The target is large ribosomal subunit protein eL30 from Methanomicrobia: MTKAKRVEYADVNRELQKVISDGKVVLGARETKKALRRRDAKLVIHASNCPQSLKYEIKELCEEAGVPIHEYHANSIELGLACGKPYSVASLCVLDTGGTDILRVLASSKVSGSGSDER

The starting binder is a nanobody, numbered sequentially along its chain: QVQLQESGGGLVEAGGSLRLSCLGSGLTDEIQAYGWFRQAPGKEREFVASIILSSGSRNYADSVKGRFTISRDNAKNTVYLQMSSLKPEDTAVYYCAGALDGKAPVWGQGTQVTVSS

Predicted structure:
Amino acid sequence: MTKAKRVEYADVNRELQKVISDGKVVLGARETKKALRRRDAKLVIHASNCPQSLKYEIKELCEEAGVPIHEYHANSIELGLACGKPYSVASLCVLDTGGTDILRVLASSKVSGSGSDER
Amino acid sequence: QVQLQESGGGLVEAGGSLRLSCLGSGLTDEIQAYGWFRQAPGKEREFVASIILSSGSRNYADSVKGRFTISRDNAKNTVYLQMSSLKPEDTAVYYCAGALDGKAPVWGQGTQVTVSS
């Protein structure tokens, strides 16, 4: 397997930047939970090192709201930087995709699977 | 304690090049990633480029892809931003940031880049 899957992670980061610019995103666990309770959320992303207790809380809220969850391929520092912030982001919530391909690109990344080592 | 200092800014004509440097001092072993950010007058600070130290992974804003390159010299505790094909729209104060696990990020003081048409 080639290293083409790492290029796909660059596509995820590019779409995140677009949704930050053209859509509406809130960063952090508190803001994510608020958006889920208000039913404003379209998508939740959490970092690979998001604490388990936070994952469970958000998962319950997402199931109640019918909101998809995606695990970002890298840790919270990298997710923060992908969102244009130099601080850790354990969880974020997309409220408006702004016409971007974020959902399609995330679905493609999940199919690639980071745990298989096929690359 | 970690400190960052940018240098290399200046006045350059459109189409030109500049190389910015970000020198880290102090407890730089705690930094897990570096980023370059910029802020034009009257605008919000925006992401430009980042490098993850453990993997070497690099990320760029769409507006600078193909023109800017982030790199690191581990021996000098220095991160660089090589800027080429500069445009007047690249005029901004450029900031270096260091991402720390569980702590507030460290920022440099900024260096001015002015691109004349």

All structures here are computed, not measured, so read every effect on binding as a prediction.

How does S57R, in CDR2, affect this binder compared with the starting design?

Result: It probably outperforms the start. The serine has no lasting contact with the target, whereas arginine lies against the target's Y9 and E78 and forms a salt bridge with E78. A long, positive side chain seems well suited to reaching this acidic helix residue. The variant becomes the parent, the best design so far, on which the next step builds.

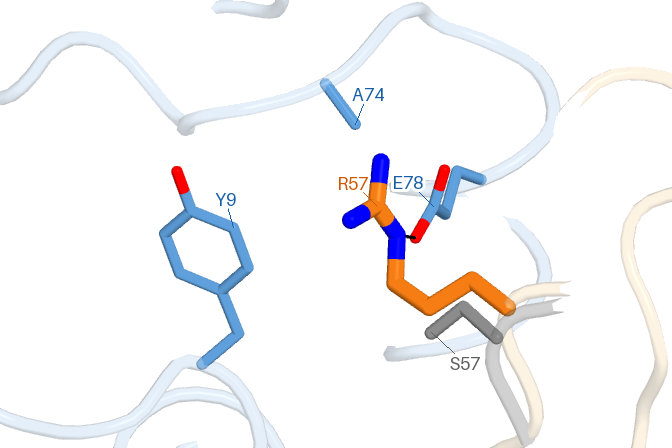
S57R near the target's Y9, A74 and E78, with the old side chain in gray, the new one in orange and target residues in blue. These views use one predicted model apiece and draw its polar contacts as dashes; the text follows the consensus of the predictions, so the two can differ.

If the parent acquires S50L in CDR2 and A99G in CDR3, which way does binding move?

Result: Sharply downward, most likely. In the parent, S50 rests against the target's L81, and A99 grazes I77 and P86. The variant cannot be placed reliably on the target, so its contacts are unknown. Leucine may crowd L81, or glycine may loosen CDR3. Neither is kept.

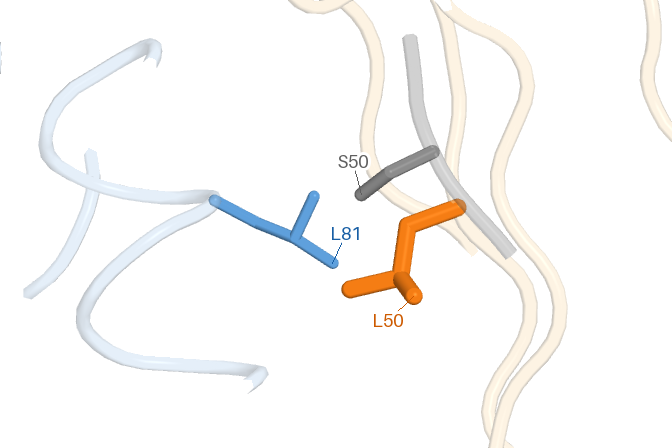
S50L beside the target's L81.

Do S50E in CDR2 and D101R in CDR3 leave affinity intact?

Result: No, predicted affinity drops steeply, and the parent stays. Again no dependable binding geometry emerges. Glutamate puts a charge where serine meets the target's hydrophobic L81, while arginine reverses a charge that only brushes I77. Both larger replacements for S50 fare badly, suggesting limited room, though neither is tested alone.

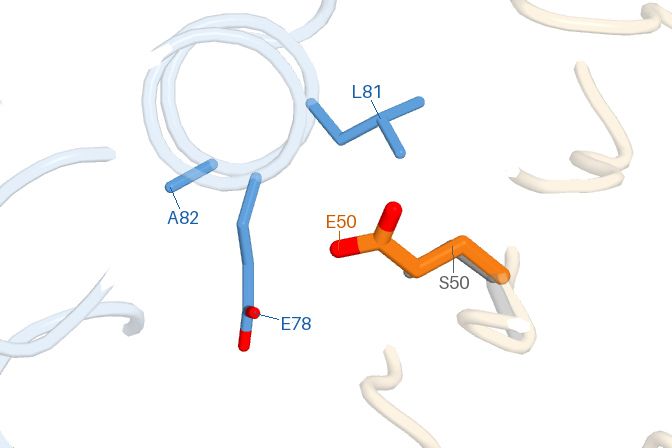
S50E superimposed on the parent's pose, with the target's E78, L81 and A82.

How does L100G, in CDR3, compare with the parent?

Result: It probably underperforms, and is dropped. Leucine and glycine both make only glancing contact with the target's I77, but the neighbors change: the binder's A99 settles against P86, while its Q32 loses I77. Removing the side chain may leave the loop more flexible and its surroundings less well supported.

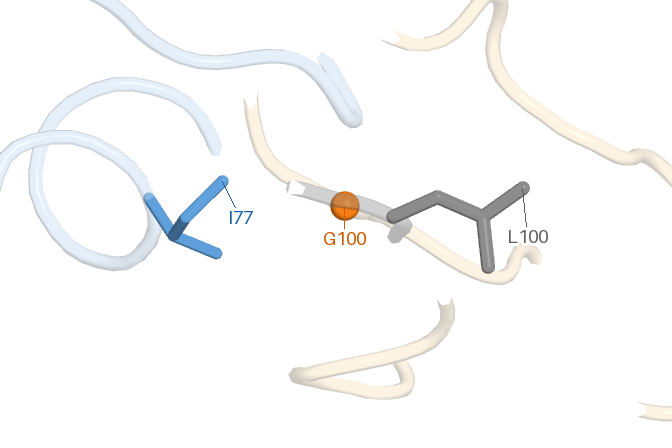
L100G beside the target's I77.

Suppose the parent acquires I52N in CDR2. Where does binding go?

Result: Far downward, most likely, so isoleucine stays. Asparagine still lies against the target's E78, and hydrogen bonds even appear from the binder's S55 to E78 and from its N59 to N13. The contacts alone do not explain the loss. Perhaps isoleucine's nonpolar bulk covers the carbon stem of E78 better than a polar amide can.

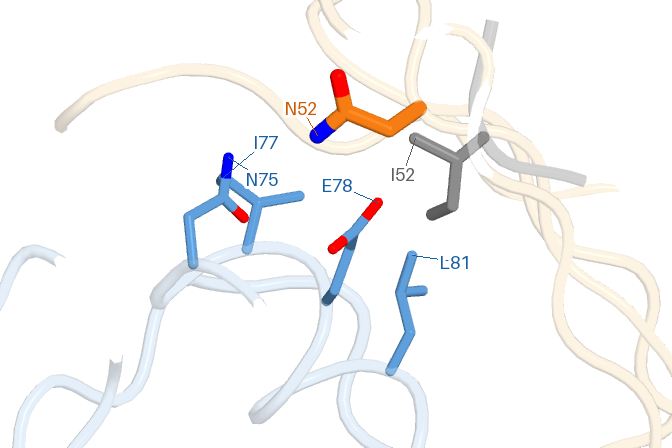
I52N among the target's N75, I77, E78 and L81.

Does affinity hold with R58T in CDR2 and L100F in CDR3?

Result: It does more than hold: predicted affinity increases. Position 58 has no regular partner on the target before or after. Phenylalanine keeps leucine's light touch on the target's I77 and adds one on S88, and the binder's framework residue D62 gains a backbone hydrogen bond to Q17. The ring may support CDR3 better, but either substitution could be responsible. Both enter the parent.

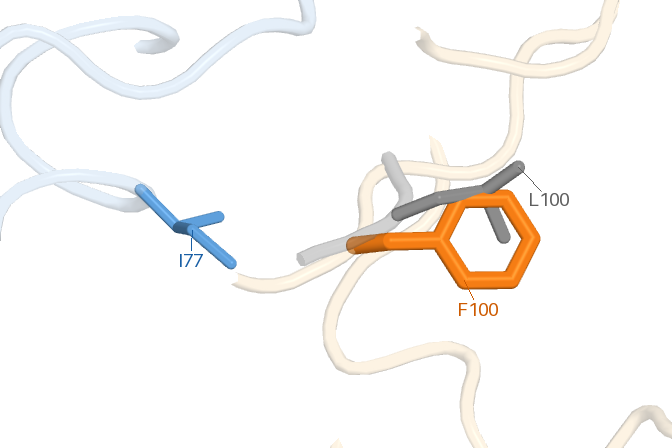
L100F beside the target's I77.

How do F100V and P105E, both in CDR3, fare against the parent?

Result: They probably underperform it by a wide margin, and are discarded. Valine skims the target's I77 but no longer S88. Glutamate keeps proline's contact with P86 and adds Y87. Farther away, the binder's F47 gains contact with Q17, but R57 leaves Y9, and Y60 and D62 both lose their backbone hydrogen bonds to Q17. Such distant changes suggest that the whole binder shifts, perhaps because CDR3 loses a rigid proline, an aromatic ring, or both.

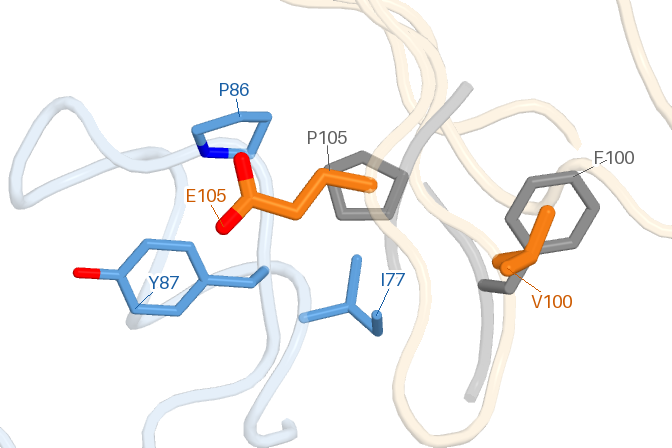
P105E and F100V with the target's I77, P86 and Y87.

If the parent takes on A33K in CDR1, which direction does binding move?

Result: Strongly downward, most likely. The alanine sits just within reach of the target's I77 and L81, and with lysine the complex has no trustworthy arrangement. A long, charged side chain probably fits poorly against these two hydrophobic residues. Alanine stays.

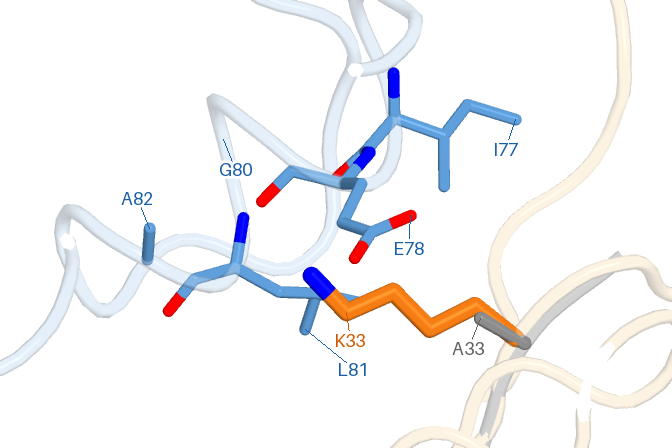
A33K overlaid on the parent's pose, with the target's I77, E78, G80, L81 and A82.

Is affinity preserved with A33Y in CDR1 and R57Y in CDR2?

Result: No, predicted affinity falls a long way, and neither is kept. The variant's position on the target is uncertain. One tyrosine brings a large ring to alanine's spot near the target's I77 and L81. The other replaces the arginine that touches Y9 and E78, removing the charge needed for the salt bridge. Either could be costly.

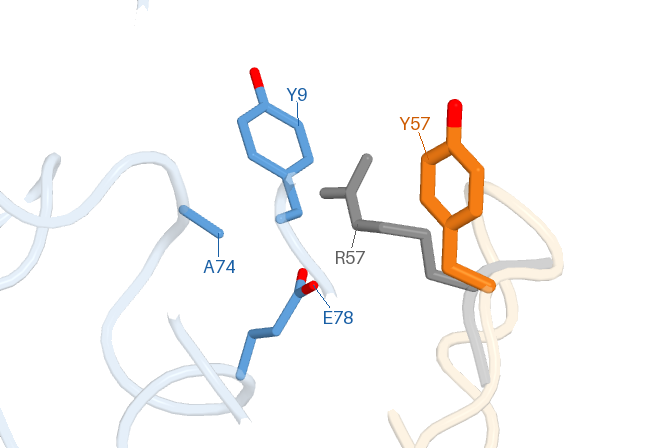
R57Y overlaid on the parent's pose, with the target's Y9, A74 and E78.

How does the binder perform with D101E and P105R, both in CDR3?

Result: It probably falls far short of the parent, which stands. D101 lightly touches the target's I77 and S88, and P105 rests on P86, but no reliable complex emerges for the variant. Lengthening an acid is the milder change chemically, so suspicion falls on trading a compact proline for a flexible, charged arginine, though the pair cannot prove it.

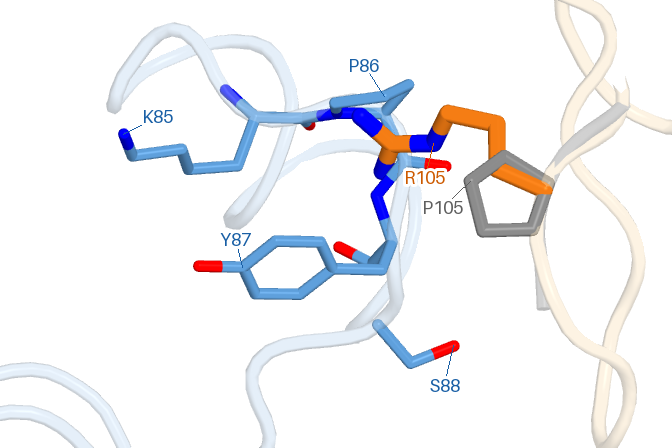
P105R superimposed on the parent's pose, with the target's K85, P86, Y87 and S88.

Were the parent to acquire I52T in CDR2, which way would binding go?

Result: Downward, most likely. Threonine keeps the contact with the target's E78 and shares isoleucine's branched shape, but is smaller and more polar. Together with I52N, this suggests that nonpolar bulk matters here, even beside a charged residue. Isoleucine is retained.

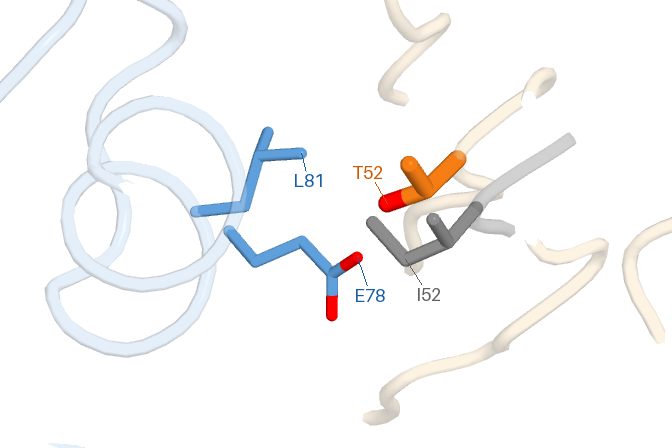
I52T beside the target's E78 and L81.

Do R57S in CDR2 and D101E in CDR3 leave affinity intact?

Result: No, the predicted drop is large, and the parent is unchanged. Returning to serine gives up the contacts with the target's Y9 and E78, including the salt bridge. E101 exchanges light contact with I77 and S88 for a hydrogen bond to the target's S76. Since S57R helps on its own, losing arginine is the likelier cause.

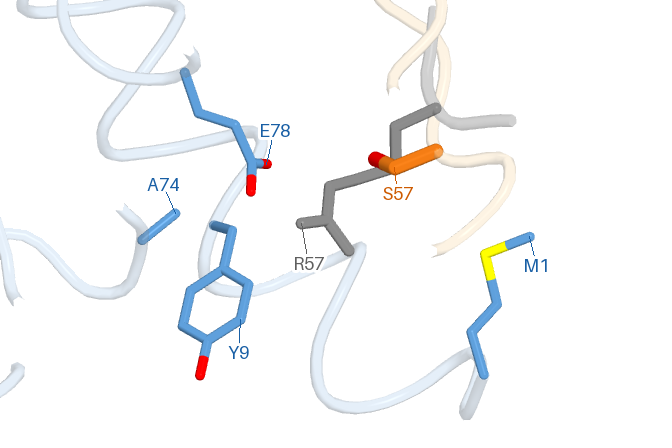
R57S with the target's M1, Y9, A74 and E78.

How do S54D in CDR2 and A99V in CDR3 compare with the parent?

Result: Together they probably outperform it. Neither serine nor aspartate at 54 holds a contact with the target. Alanine at 99 only grazes the target's I77 and P86, whereas valine sits firmly against P86. Better nonpolar packing is a plausible explanation, though S54D may contribute. The binder's R57 loses Y9 but keeps its salt bridge to E78. Both substitutions are carried forward.

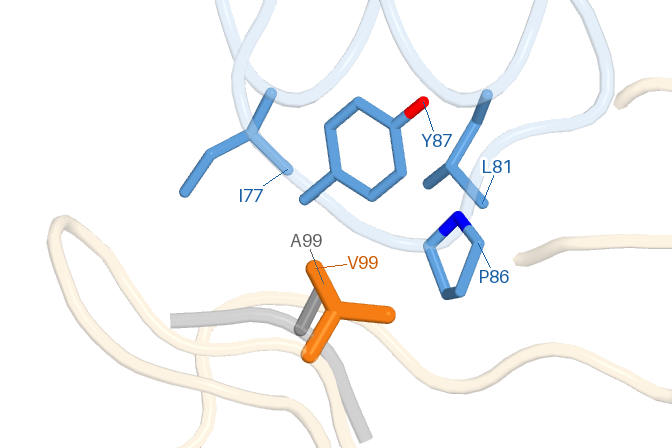
A99V with the target's I77, L81, P86 and Y87.

If the parent acquires G102L in CDR3, where does binding move?

Result: Probably nowhere; it stays about flat. Leucine, like glycine, makes only marginal contact with the target's S88. The added bulk seems to find little to grip and little to collide with. The parent keeps glycine.

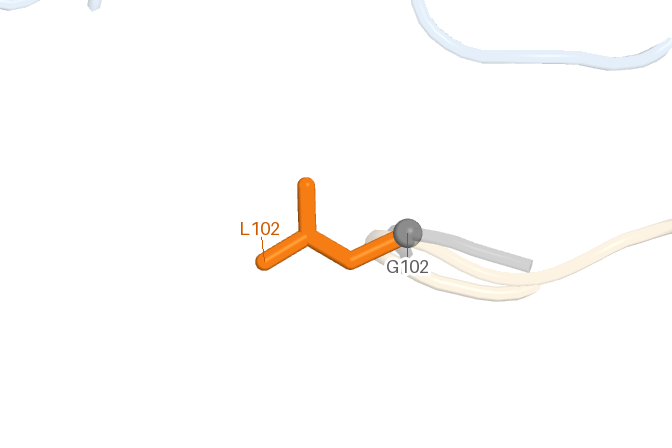
G102L, with no target residue close enough to be drawn.

Does affinity survive A33V in CDR1 together with G102A in CDR3?

Result: No, predicted affinity drops sharply, and both are set aside. The model cannot settle on how this variant binds. Position 102, at the edge of the target's S88, has already tolerated leucine, which points toward A33V. Lysine, tyrosine and now valine at 33 all accompany large losses, suggesting that little more than alanine fits by the target's I77 and L81.

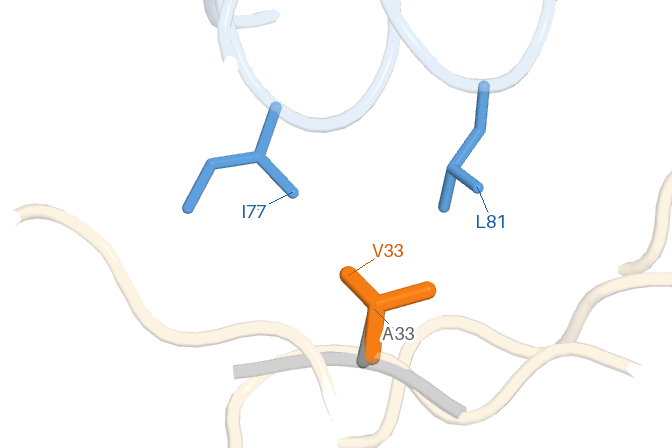
A33V beside the target's I77 and L81.

How does the binder fare with R57G in CDR2 and P105S in CDR3?

Result: It probably underperforms the parent by a long way, and is not kept. Glycine loses both the packing and the salt bridge with the target's E78. Serine hydrogen bonds to the backbone of P86 instead of resting against it as proline does. Both changes remove interactions the parent has, so the loss cannot be assigned to one.

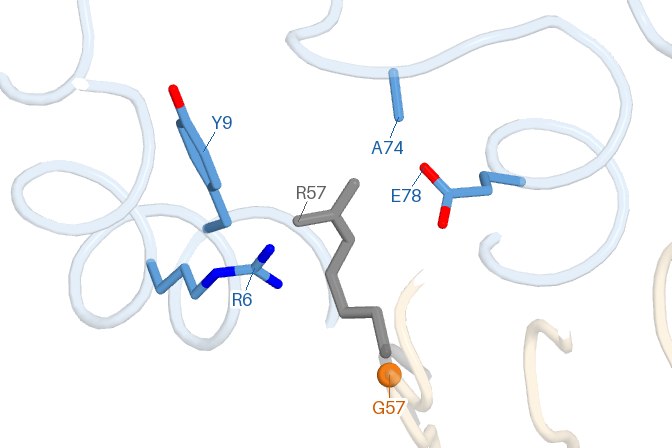
R57G with the target's R6, Y9, A74 and E78.

The best design overall carries S54D, S57R, R58T, A99V and L100F. It is predicted to bind far better than the start, with a confidently modeled interface.

Its sequence is: QVQLQESGGGLVEAGGSLRLSCLGSGLTDEIQAYGWFRQAPGKEREFVASIILDSGRTNYADSVKGRFTISRDNAKNTVYLQMSSLKPEDTAVYYCAGVFDGKAPVWGQGTQVTVSS

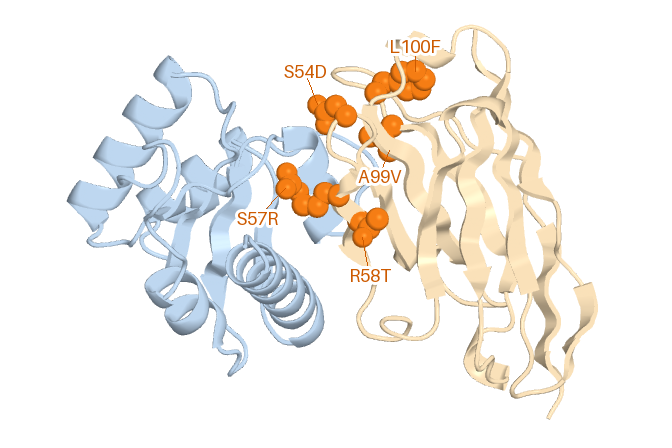
The final complex, with the target in pale blue, the binder in pale orange and side chains that differ from the start as orange spheres.

So what does eL30 want from a binder? At the target's E78, the predictions favor arginine at binder position 57 for a salt bridge and isoleucine at 52 for nonpolar cover. Around the target's P86, they favor a hydrophobic cluster of F37, V99, P105 and W107, with F47 against nearby G84. By the target's I77 and L81, the small binder residues A33 and S50 are preferred, with Q32 resting on I77 and a bulky residue such as phenylalanine at 100. The binder's Y60 and D62 add backbone hydrogen bonds to Q17, while N59 meets N13 and D62 also meets R14.

The predictions argue against enlarging 33, making 52 polar, stripping 100 to glycine or giving up R57. Replacing S50 or P105 also looks risky, although those substitutions only appear in pairs. Extra bulk at 102 offers no evident gain, and new hydrogen bonds alone are a poor guide, since several appear in variants predicted to bind much worse.